# Designing a minibinder against a DUF861 domain-containing protein

The target is a DUF861 domain-containing protein from Pigmentiphaga aceris.

Target sequence: MPVTVLSQTSTVALPEDGPLLASLTDPASRTGTLHIPLEGAGDNRTGVWECTPGRFARQLKNAELMHIVAGSCTFTPEGGEPHAISAGDTLFFPAHTRGMWEIHQTLRKVFVVFADIPEQ

Starting design, the first parent: SKKKYSLEEKDKMFDEILELMVEIMQKHGGDKKITQKIEKLYLKALANDEFIPEIIEFLKEVRNQ

Structure prediction before any mutation:
């Protein structure tokens, strides 16, 4: 009976990814990611992600649910207004969302990336 | 105005933009003139499809420097 628990997601240590290659700021934003396999969730993925201050472009090919556990940012979506985002917020990004991120205070999120739906 | 890119076309165009940005930032990341212009053009392309070719052209020009 597999229940997966990740305790203390606001403080758990994350493997470092290094500088975010598409960062437009100097120094570049740096990221860290802890991937967590989920038994019984198919190809859906979850984990904890952290990003230091900076601005970067990003395109999400898959839909993603994000819960922000620390920090703050502004996201400017394609064709839309900037969204101010901070700890405590939960956001859903449809597949093919693109925009500009500005991280103001090191941002940490718990995320679920939804796998593509297979065609019949 | 026509729009006129399909969702798939825009995904590919923005993939190209991001790939070019990665390449340029490795060589020119400390040059504020370049990075500020990239940001302005990216925001412009986000706001209106007709400006997507403009950022692609600029990124390719910088890559050739």
């Amino acid at each position: 009976m597999p229940v997966t628990v990740l305790s203390q997601t606001s403080t758990v240590a994350l493997p470092e990814d290094g500088p975010l290659l598409a960062s437009l700021t100097d120094p570049a934003s740096r990221t860290g990611t802890l991937h967590i396999p989920l038994e019984g969730a198919g190809d859906n993925r979850t984990g904890v992600w952290e990003c230091t201050p900076g601005r970067f472009a990003r395109q999400l090919k898959n839909a993603e649910l994000m819960h922000i556990v620390a920090g703050s940012c502004t996201f400017t979506p394609e064709g839309g207004e900037p969204h101010a985002i901070s700890a405590g917020d939960t956001l859903f990004f449809p597949a093919h969302t693109r925009g500009m991120w500005e991280i103001h205070q090191t941002l940490r999120k718990v995320f679920v990336v939804f796998a593509d739906i297979p065609e019949q | 105005s026509k729009k006129k890119y399909s969702l798939e076309e825009k995904d590919k165009m923005f993939d190209e933009i991001l790939e070019l940005m990665v390449e340029i930032m490795q060589k020119h990341g400390g040059d504020k003139k370049i990075t500020q212009k990239i940001e302005k053009l990216y925001l412009k392309a986000l706001a209106n499809d007709e400006f997507i070719p403009e950022i692609i052209e600029f990124l390719k020009e910088v890559r050739n420097q």

The structures and the binding outcomes below are all computed, not measured, so whether any of these designs binds in reality is unknown.

## V22A/Y42F

What happens when Val22 on helix 1 is trimmed to alanine and Tyr42 on helix 2 loses its hydroxyl group?

Result: the design is inferior to the parent by the score, so neither substitution is kept. Ala22 still packs against the target's Leu21 and Ala22, as Val22 did. Phe42 keeps Tyr42's packing on target Ala57, Gly99 and Met100, but the side-chain hydrogen bond to the backbone of Gly99 is gone. Losing that polar contact is a likely reason, though the two substitutions are not separated.

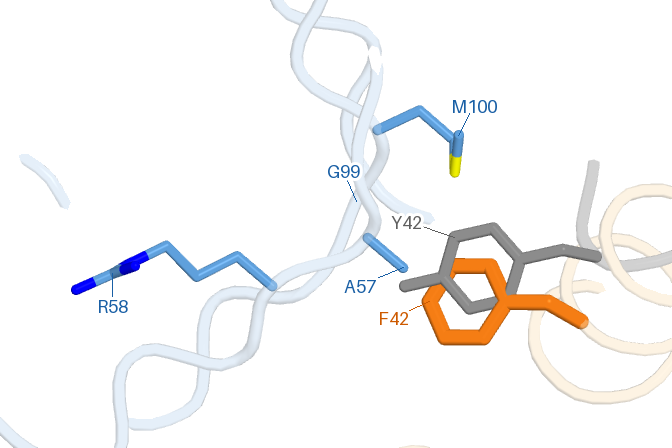
Close-up of Y42F with target residues Ala57, Arg58, Gly99 and Met100; the old side chain is gray, the new one orange and the target's residues blue. Only one of the repeated predictions is pictured each time, with dashes for its possible hydrogen bonds; the text goes by what most predictions agree on, which may be fewer bonds.

## D15H/L18Q/Y42L/L46N

Can four substitutions, two on each of the first two helices, change the balance of polar and greasy side chains for the better?

Result: predicted binding is strongly reduced, and the parent stays. The binder also settles in a different pose. In the parent, Asp15 bonds to target Gln59 and pairs with Lys61, while Leu18 packs on Ala57; His15 and Gln18 make no steady contact. Leu42 now packs on target Leu21 and Ala22, and Asn46 hydrogen-bonds to the backbone of Leu21, in place of Leu46's packing on Glu78, Arg98 and Gly99. The new contacts probably do not repay the nonpolar packing lost, but no single substitution can be blamed.

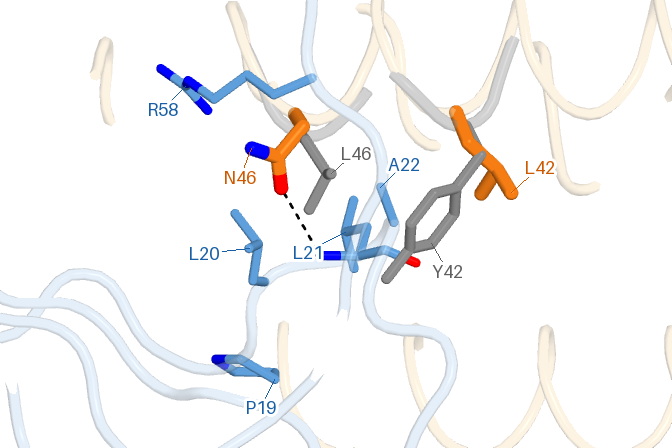
Close-up of L46N and Y42L, with the old binder laid onto the new pose and target residues Pro19, Leu20, Leu21, Ala22 and Arg58.

## F14A/Y42K/L43M/D49N

Does the interface tolerate a smaller residue at 14, a charged one at 42, a flexible one at 43 and a neutral one at 49, on helix 3?

Result: this design is far inferior to the parent by the score, and none of the four is kept. The prediction no longer places the binder with confidence, so there are no new contacts to read. In the parent, Phe14 packs on target Arg98, Tyr42 covers Ala57, Gly99 and Met100, and Leu43 packs on Met100. Asp49 sits near Glu78, a like charge. One plausible cause is the loss of aromatic surface at 14 and 42 together, but the design cannot isolate it.

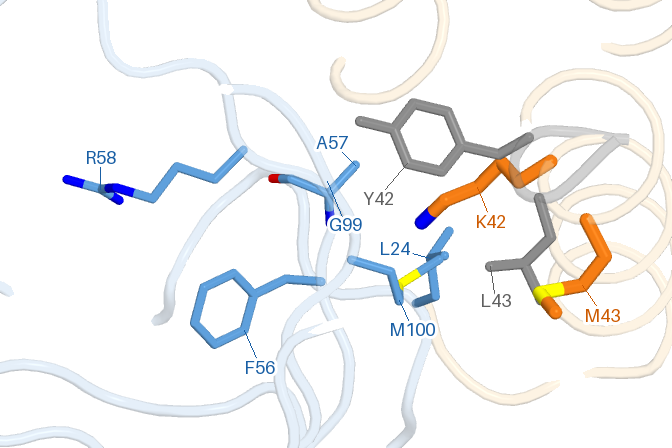
Close-up of Y42K and L43M, with the variant laid onto the earlier design's pose and target residues Leu24, Phe56, Ala57, Arg58, Gly99 and Met100.

## M21I/Q36N

Is a branched side chain better than a long, flexible one at position 21 of helix 1, when Gln36 on helix 2 is also shortened to asparagine?

Result: yes, the design is superior by the score. It becomes the new parent, and both M21I and Q36N are carried forward. Met21 packs on target Ala57, whereas Ile21 packs on target Ala22. Position 36 has no steady target contact before or after. A stiffer side chain may suit this small, nonpolar patch, though a contribution from Asn36 cannot be excluded.

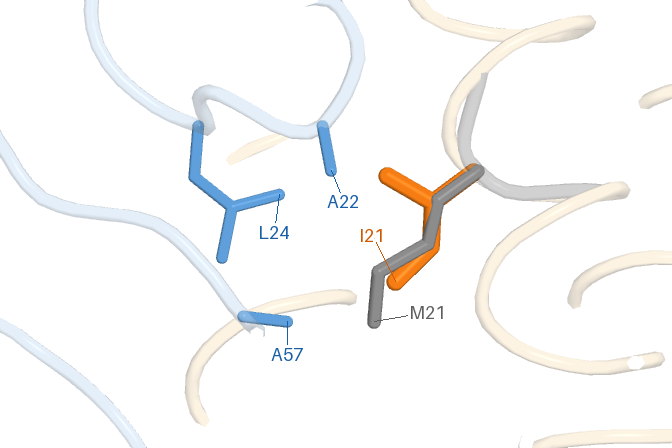
Close-up of M21I with target residues Ala22, Leu24 and Ala57.

## D11K/E39D

How much does it matter if the charge at position 11 is reversed, while Glu39 is shortened to aspartate?

Result: predicted binding is essentially unchanged, and the parent stays. Asp11 has a salt bridge with target Arg98 and a hydrogen bond to His96; Lys11 has neither, but it still packs on His96 and keeps its backbone hydrogen bond to Gln59. Asp39 retains the salt bridge with target Arg55 and the packing on Leu24, losing only the contact with Met100. The kept contacts may be enough to hold the binder in place.

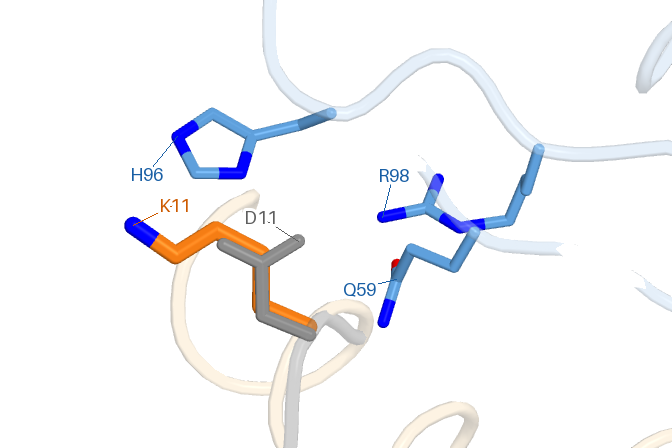
Close-up of D11K with target residues Gln59, His96 and Arg98.

## F14P/I38L

Can helix 1 accept a proline at position 14, alongside a swap of one greasy residue for another at 38?

Result: the pair is expected to hurt badly, and the parent stays. The binder no longer has a trusted placement on the target. Before the change, Phe14 packs on target Arg98 and Ile38 packs on Leu24. Proline usually disrupts a helix when placed in its middle, which makes F14P the likelier culprit, but I38L is not tested separately.

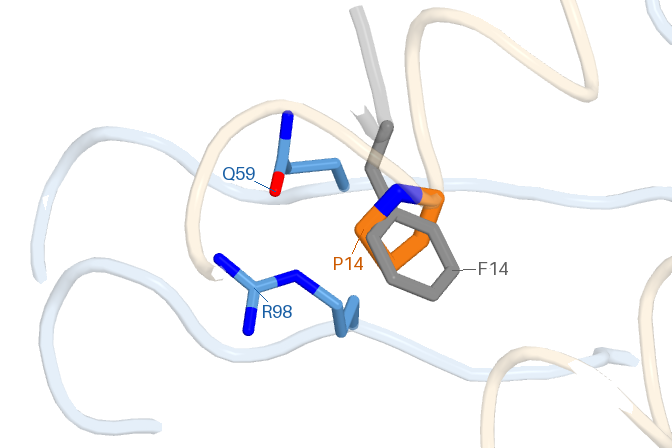
Close-up of F14P, with the variant laid onto the earlier design's pose and target residues Gln59 and Arg98.

## L7F

Would an aromatic ring serve better than leucine at position 7, near the start of helix 1?

Result: predicted binding is unchanged, so the parent keeps Leu7. Both Leu7 and Phe7 pack on target His96. Elsewhere, Leu18 gains packing on target Arg58 while Asp11 loses its packing on His96. The ring appears to do much the same job as the leucine.

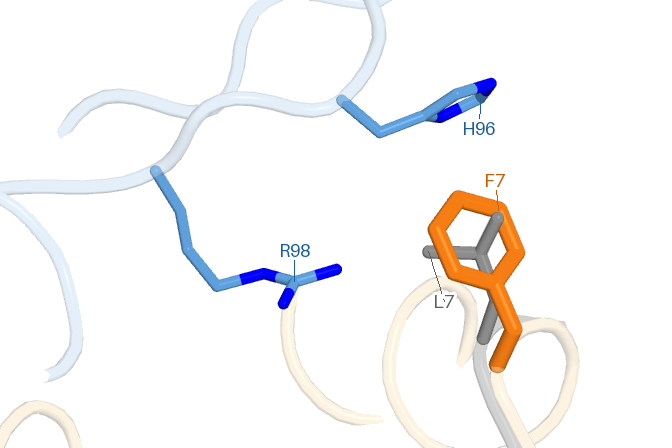
Close-up of L7F with target residues His96 and Arg98.

## G29I/Y42F

What if the loop after helix 1 gains a bulky greasy residue at 29, and Tyr42 again becomes phenylalanine?

Result: the design is inferior by the score, and neither change is carried forward. Gly29 makes only slight contact with target Asp26, while Ile29 packs on Thr25, Asp26 and Ala28. Phe42 keeps the packing on target Ala57, Gly99 and Met100 but again lacks the hydrogen bond to Gly99's backbone. The extra loop packing does not make up the difference. The missing hydrogen bond is a reasonable suspect, as it was with V22A/Y42F, but Y42F has not been tried alone.

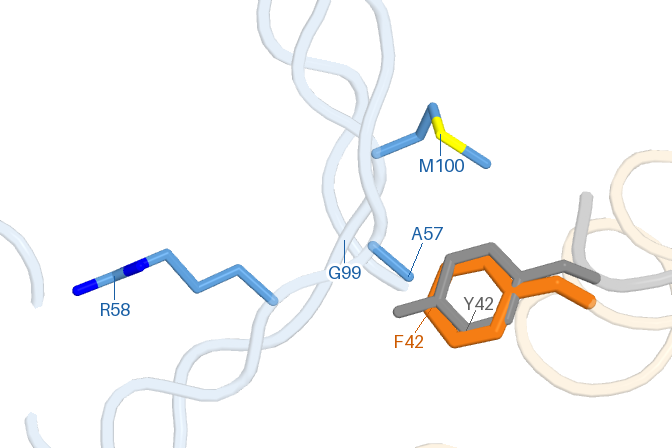
Close-up of Y42F with target residues Ala57, Arg58, Gly99 and Met100.

## L7W

If position 7 takes a still larger aromatic residue, does the outcome move?

Result: predicted binding is again unchanged, and Leu7 stays in the parent. Trp7 packs on target His96 just as leucine does. Asp11 is affected: its salt bridge shifts from target Arg98 to Lys61, and it no longer packs on His96. These shifts seem to balance out, and size at position 7 brings no predicted advantage.

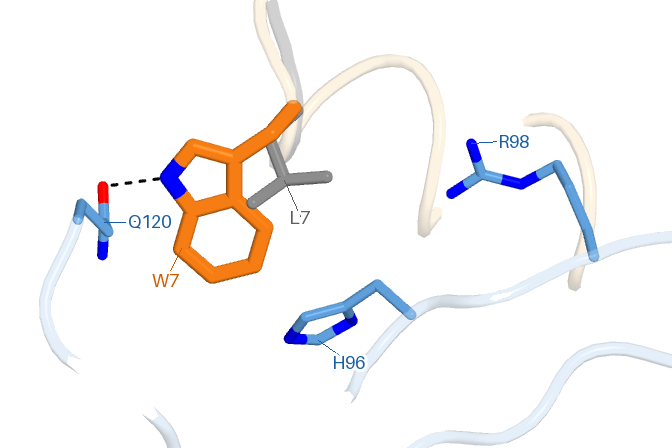
Close-up of L7W with target residues His96, Arg98 and Gln120.

## F14W/I21F/M25F/E39Y

Do four larger aromatic side chains, three on helix 1 and one on helix 2, give the binder a better grip?

Result: this design is far inferior by the score, and the parent is unchanged. Trp14 still packs on target Arg98. Phe21 reaches Ala22, Leu24 and Ala57, and Phe25 swaps Leu24 for Ser23, Thr25, Asp26 and Ala28. Tyr39 keeps its packing but loses Glu39's salt bridge with target Arg55, and Asp11 loses its backbone hydrogen bond to Gln59. So there is more packing at 21 and 25, yet a much worse outcome. The added bulk may push helix 1 out of its preferred position, though the four changes cannot be told apart.

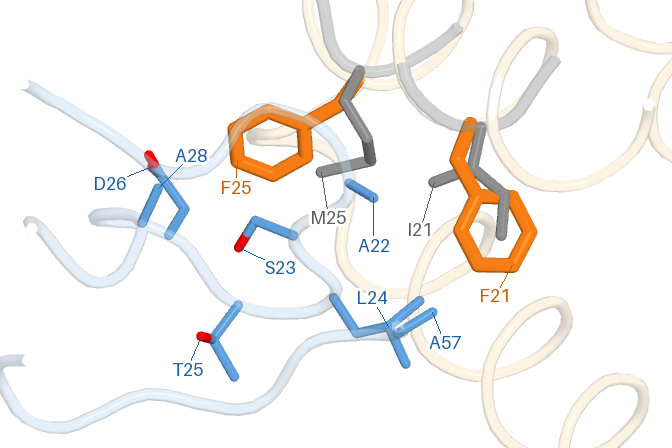
Close-up of M25F and I21F with target residues Ala22, Ser23, Leu24, Thr25, Asp26, Ala28 and Ala57.

## D11E/F14K/E39R/L46Y

Can the binder absorb a longer acid at 11, new positive charges at 14 and 39, and a tyrosine at 46?

Result: predicted binding is strongly reduced, and all four are dropped. No reliable placement remains. In the parent, Phe14 packs on target Arg98, and Glu39 forms a salt bridge with Arg55. Lysine and arginine at these positions would bring positive charge towards positively charged target residues, a likely source of repulsion. Leu46, which packs on target Glu78, Arg98 and Gly99, is altered too, so the blame stays shared.

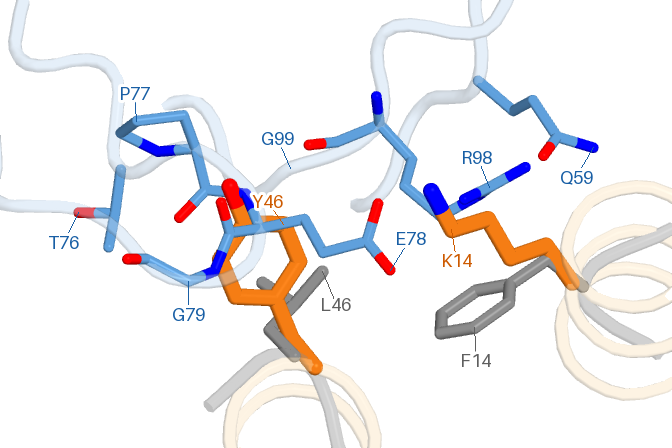
Close-up of L46Y and F14K, with the variant laid onto the earlier design's pose and target residues Gln59, Thr76, Pro77, Glu78, Gly79, Arg98 and Gly99.

## L7F/I21V/M25G/E39L

What if phenylalanine at 7 is combined with smaller residues at 21 and 25 and a greasy one at 39?

Result: the combination is far inferior to the parent by the score. Phe7 packs on target His96 and Glu119, and Val21 still packs on Ala22. Gly25, however, has no steady contact where Met25 packs on target Leu24, and Leu39 packs on Leu24 and Arg55 without the salt bridge. L7F alone left the prediction unchanged, so suspicion falls on the other three, perhaps on the lost side chain at 25 or the lost charge at 39.

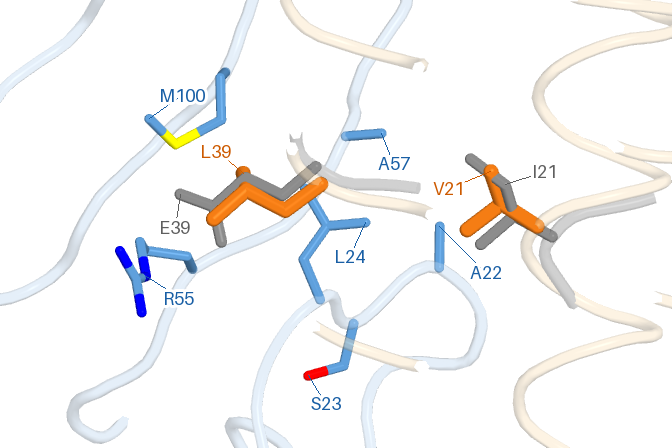
Close-up of E39L and I21V with target residues Ala22, Ser23, Leu24, Arg55, Ala57 and Met100.

## V22G

Can helix 1 do without a side chain at position 22, given that glycine usually makes a helix less stable?

Result: it can, and the design is superior by the score. V22G joins M21I and Q36N in the new parent. Val22 packs on target Leu21 and Ala22, while Gly22 makes only marginal contact with them. In exchange, the binder's Leu18 gains packing on target Ala22 and Arg58, and Lys10 gains packing on Arg98. Removing the bulk may let neighboring side chains sit closer to the target.

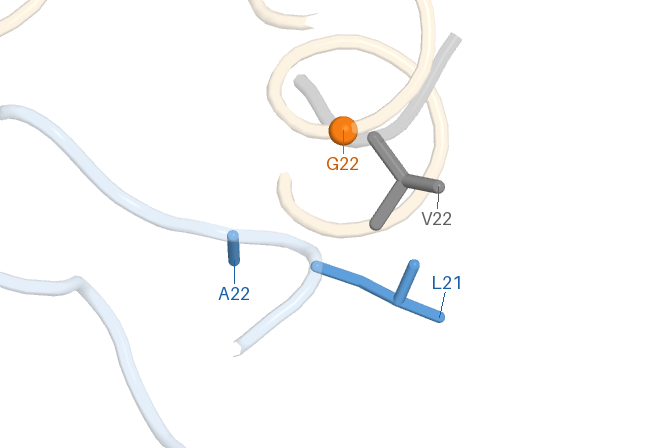
Close-up of V22G with target residues Leu21 and Ala22.

## G22A

Does returning a single methyl group to position 22 improve on glycine?

Result: predicted binding is unchanged, so Gly22 remains. Ala22 of the binder packs on target Leu21, where glycine has only slight contact. The small gain in contact has no visible effect, which suggests that this position tolerates either small residue.

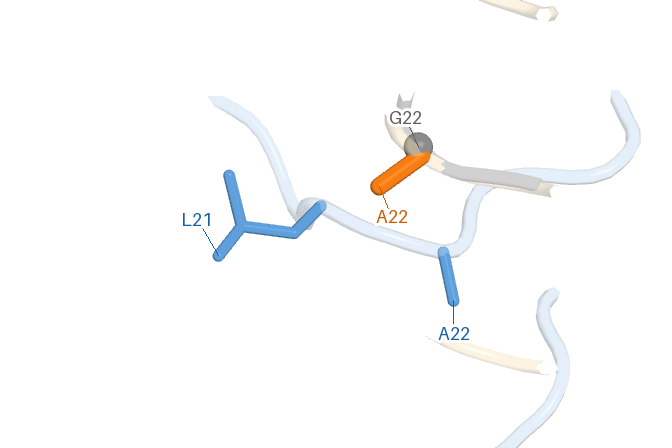
Close-up of G22A with target residues Leu21 and Ala22.

## D49K

Asp49, on helix 3, lies near the target's Glu78, so does swapping its negative charge for a positive one help?

Result: no, predicted binding is strongly reduced, and Asp49 stays. On charge alone the opposite might be expected, but Lys49 forms no steady contact with the target. Leu46 also loses its backbone-to-backbone hydrogen bond with target Gly79, while Ile38 gains packing on Leu24. These contacts do not fully explain so large a drop.

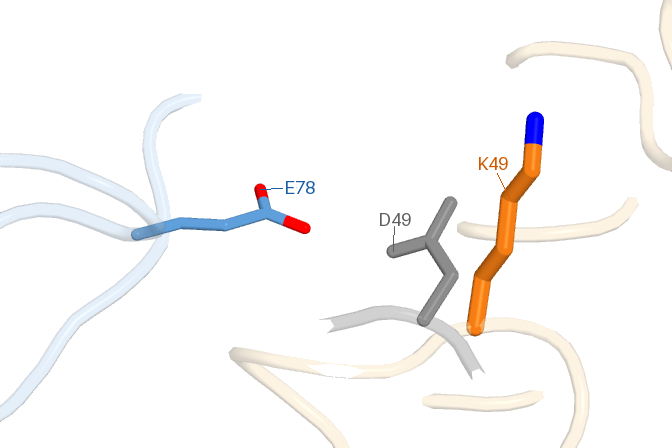
Close-up of D49K with target residue Glu78.

## L7E

Position 7 has accepted several greasy side chains, so what does an acidic one do there?

Result: predicted binding is unchanged, and the parent keeps Leu7. Glu7 still packs on target His96 and adds a salt bridge and a backbone hydrogen bond to Arg98. Since Asp11 already pairs with Arg98 in the parent, the second negative charge may be largely redundant.

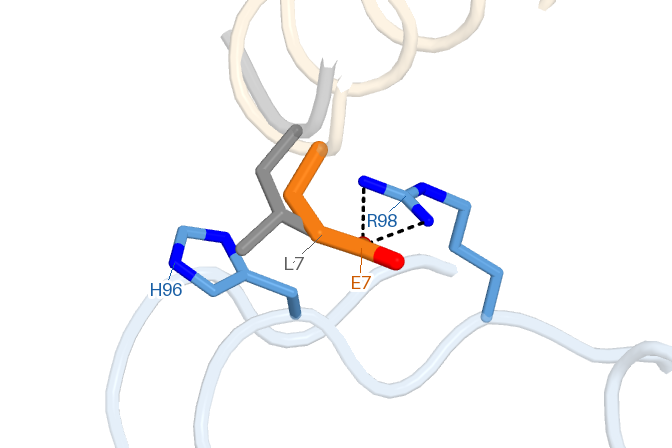
Close-up of L7E with target residues His96 and Arg98.

## L7E/E9Q/D11I/I24V

What if Glu7 returns together with a greasy residue at 11, plus E9Q and I24V elsewhere on helix 1?

Result: the design is superior by the score and becomes the new parent, with all four substitutions carried forward. Glu7 forms a salt bridge with target Arg98. Ile11 gives up Asp11's salt bridge with Arg98 and its hydrogen bond to His96, but packs on His96 and keeps the backbone hydrogen bond to Gln59. Positions 9 and 24 have no steady target contact. Glu7 may take over the charge pairing, freeing position 11 for a nonpolar residue. L7E alone changed nothing, but the other three are not separated.

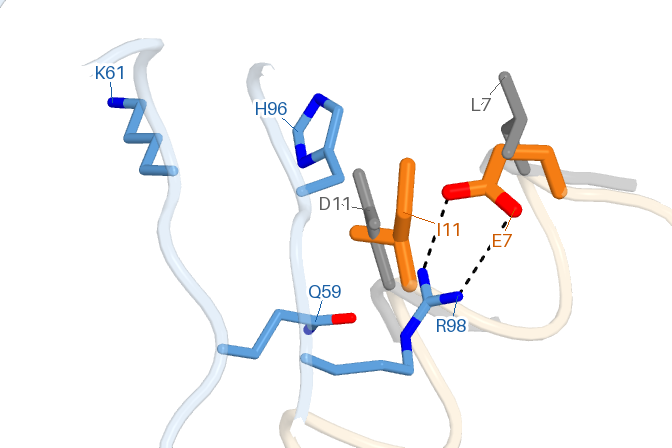
Close-up of D11I and L7E with target residues Gln59, Lys61, His96 and Arg98.

## F14W/E39A

Can Phe14 grow to tryptophan while Glu39 is cut back to alanine?

Result: predicted binding is strongly reduced, and both are rejected. Trp14 packs on target Arg98 as phenylalanine does. Ala39 loses the salt bridge with target Arg55 and the packing on Met100, leaving only faint contact with Leu24 and Arg55. Tyr42 gains a hydrogen bond to the backbone of Arg58, without rescuing the design. The lost charge pair is a likely factor, but F14W may contribute.

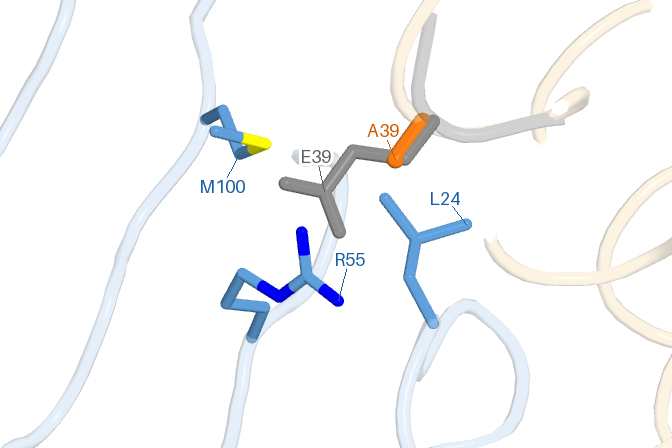
Close-up of E39A with target residues Leu24, Arg55 and Met100.

## The best design

The overall best is the L7E/E9Q/D11I/I24V design, which also carries M21I, Q36N and V22G. It is far superior to the starting design by the score, and its predicted interface is confident.

Final design: SKKKYSEEQKIKMFDEILELIGEVMQKHGGDKKITNKIEKLYLKALANDEFIPEIIEFLKEVRNQ

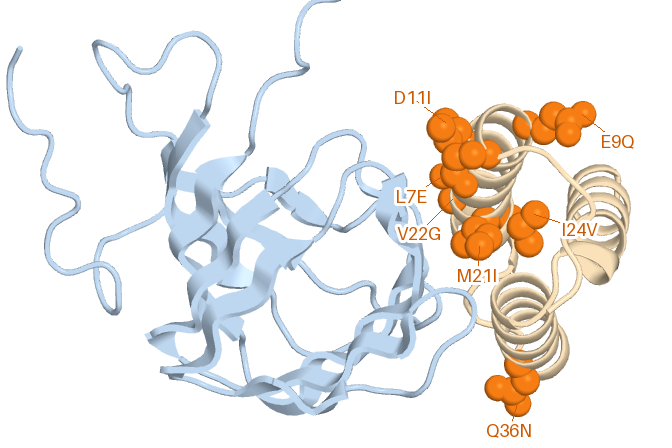
The whole final complex, with the target pale blue, the binder pale orange and the side chains that differ from the start shown as orange spheres.

## What this target wants from a binder

The predictions favor a helix 1 that is greasy along its middle, with charge placed carefully near its start. Position 7 is permissive: leucine, phenylalanine, tryptophan and glutamate score alike when changed alone. Glutamate there, pairing with target Arg98, features in the best design beside Ile11, which packs on His96. Position 14 favors phenylalanine against Arg98. Every design that replaces it scores far worse, though always with other changes present.

Further along, Leu18, Ile21 and Met25 cover the target's nonpolar patch around Ala22, Leu24 and Ala57. Isoleucine at 21 is favored over methionine, with Q36N as a possible contributor. Position 22 is best kept small, as glycine or alanine.

On helix 2, an acid at 39 looks valuable for its salt bridge with target Arg55: aspartate is tolerated, while alanine, leucine, tyrosine and arginine all appear in much weaker designs, each with other changes. Tyrosine at 42 combines packing with a hydrogen bond to Gly99's backbone, and no design without it improves on its parent. Leucines at 43 and 46 are also best kept, though their replacements were never tested alone.

What to avoid, on these predictions, is positive charge facing Arg55 or Arg98, proline within helix 1, and extra aromatic bulk spread over several positions at once. Asp49 should stay as well, even though its charge seems ill-suited to nearby Glu78; the contacts do not say why.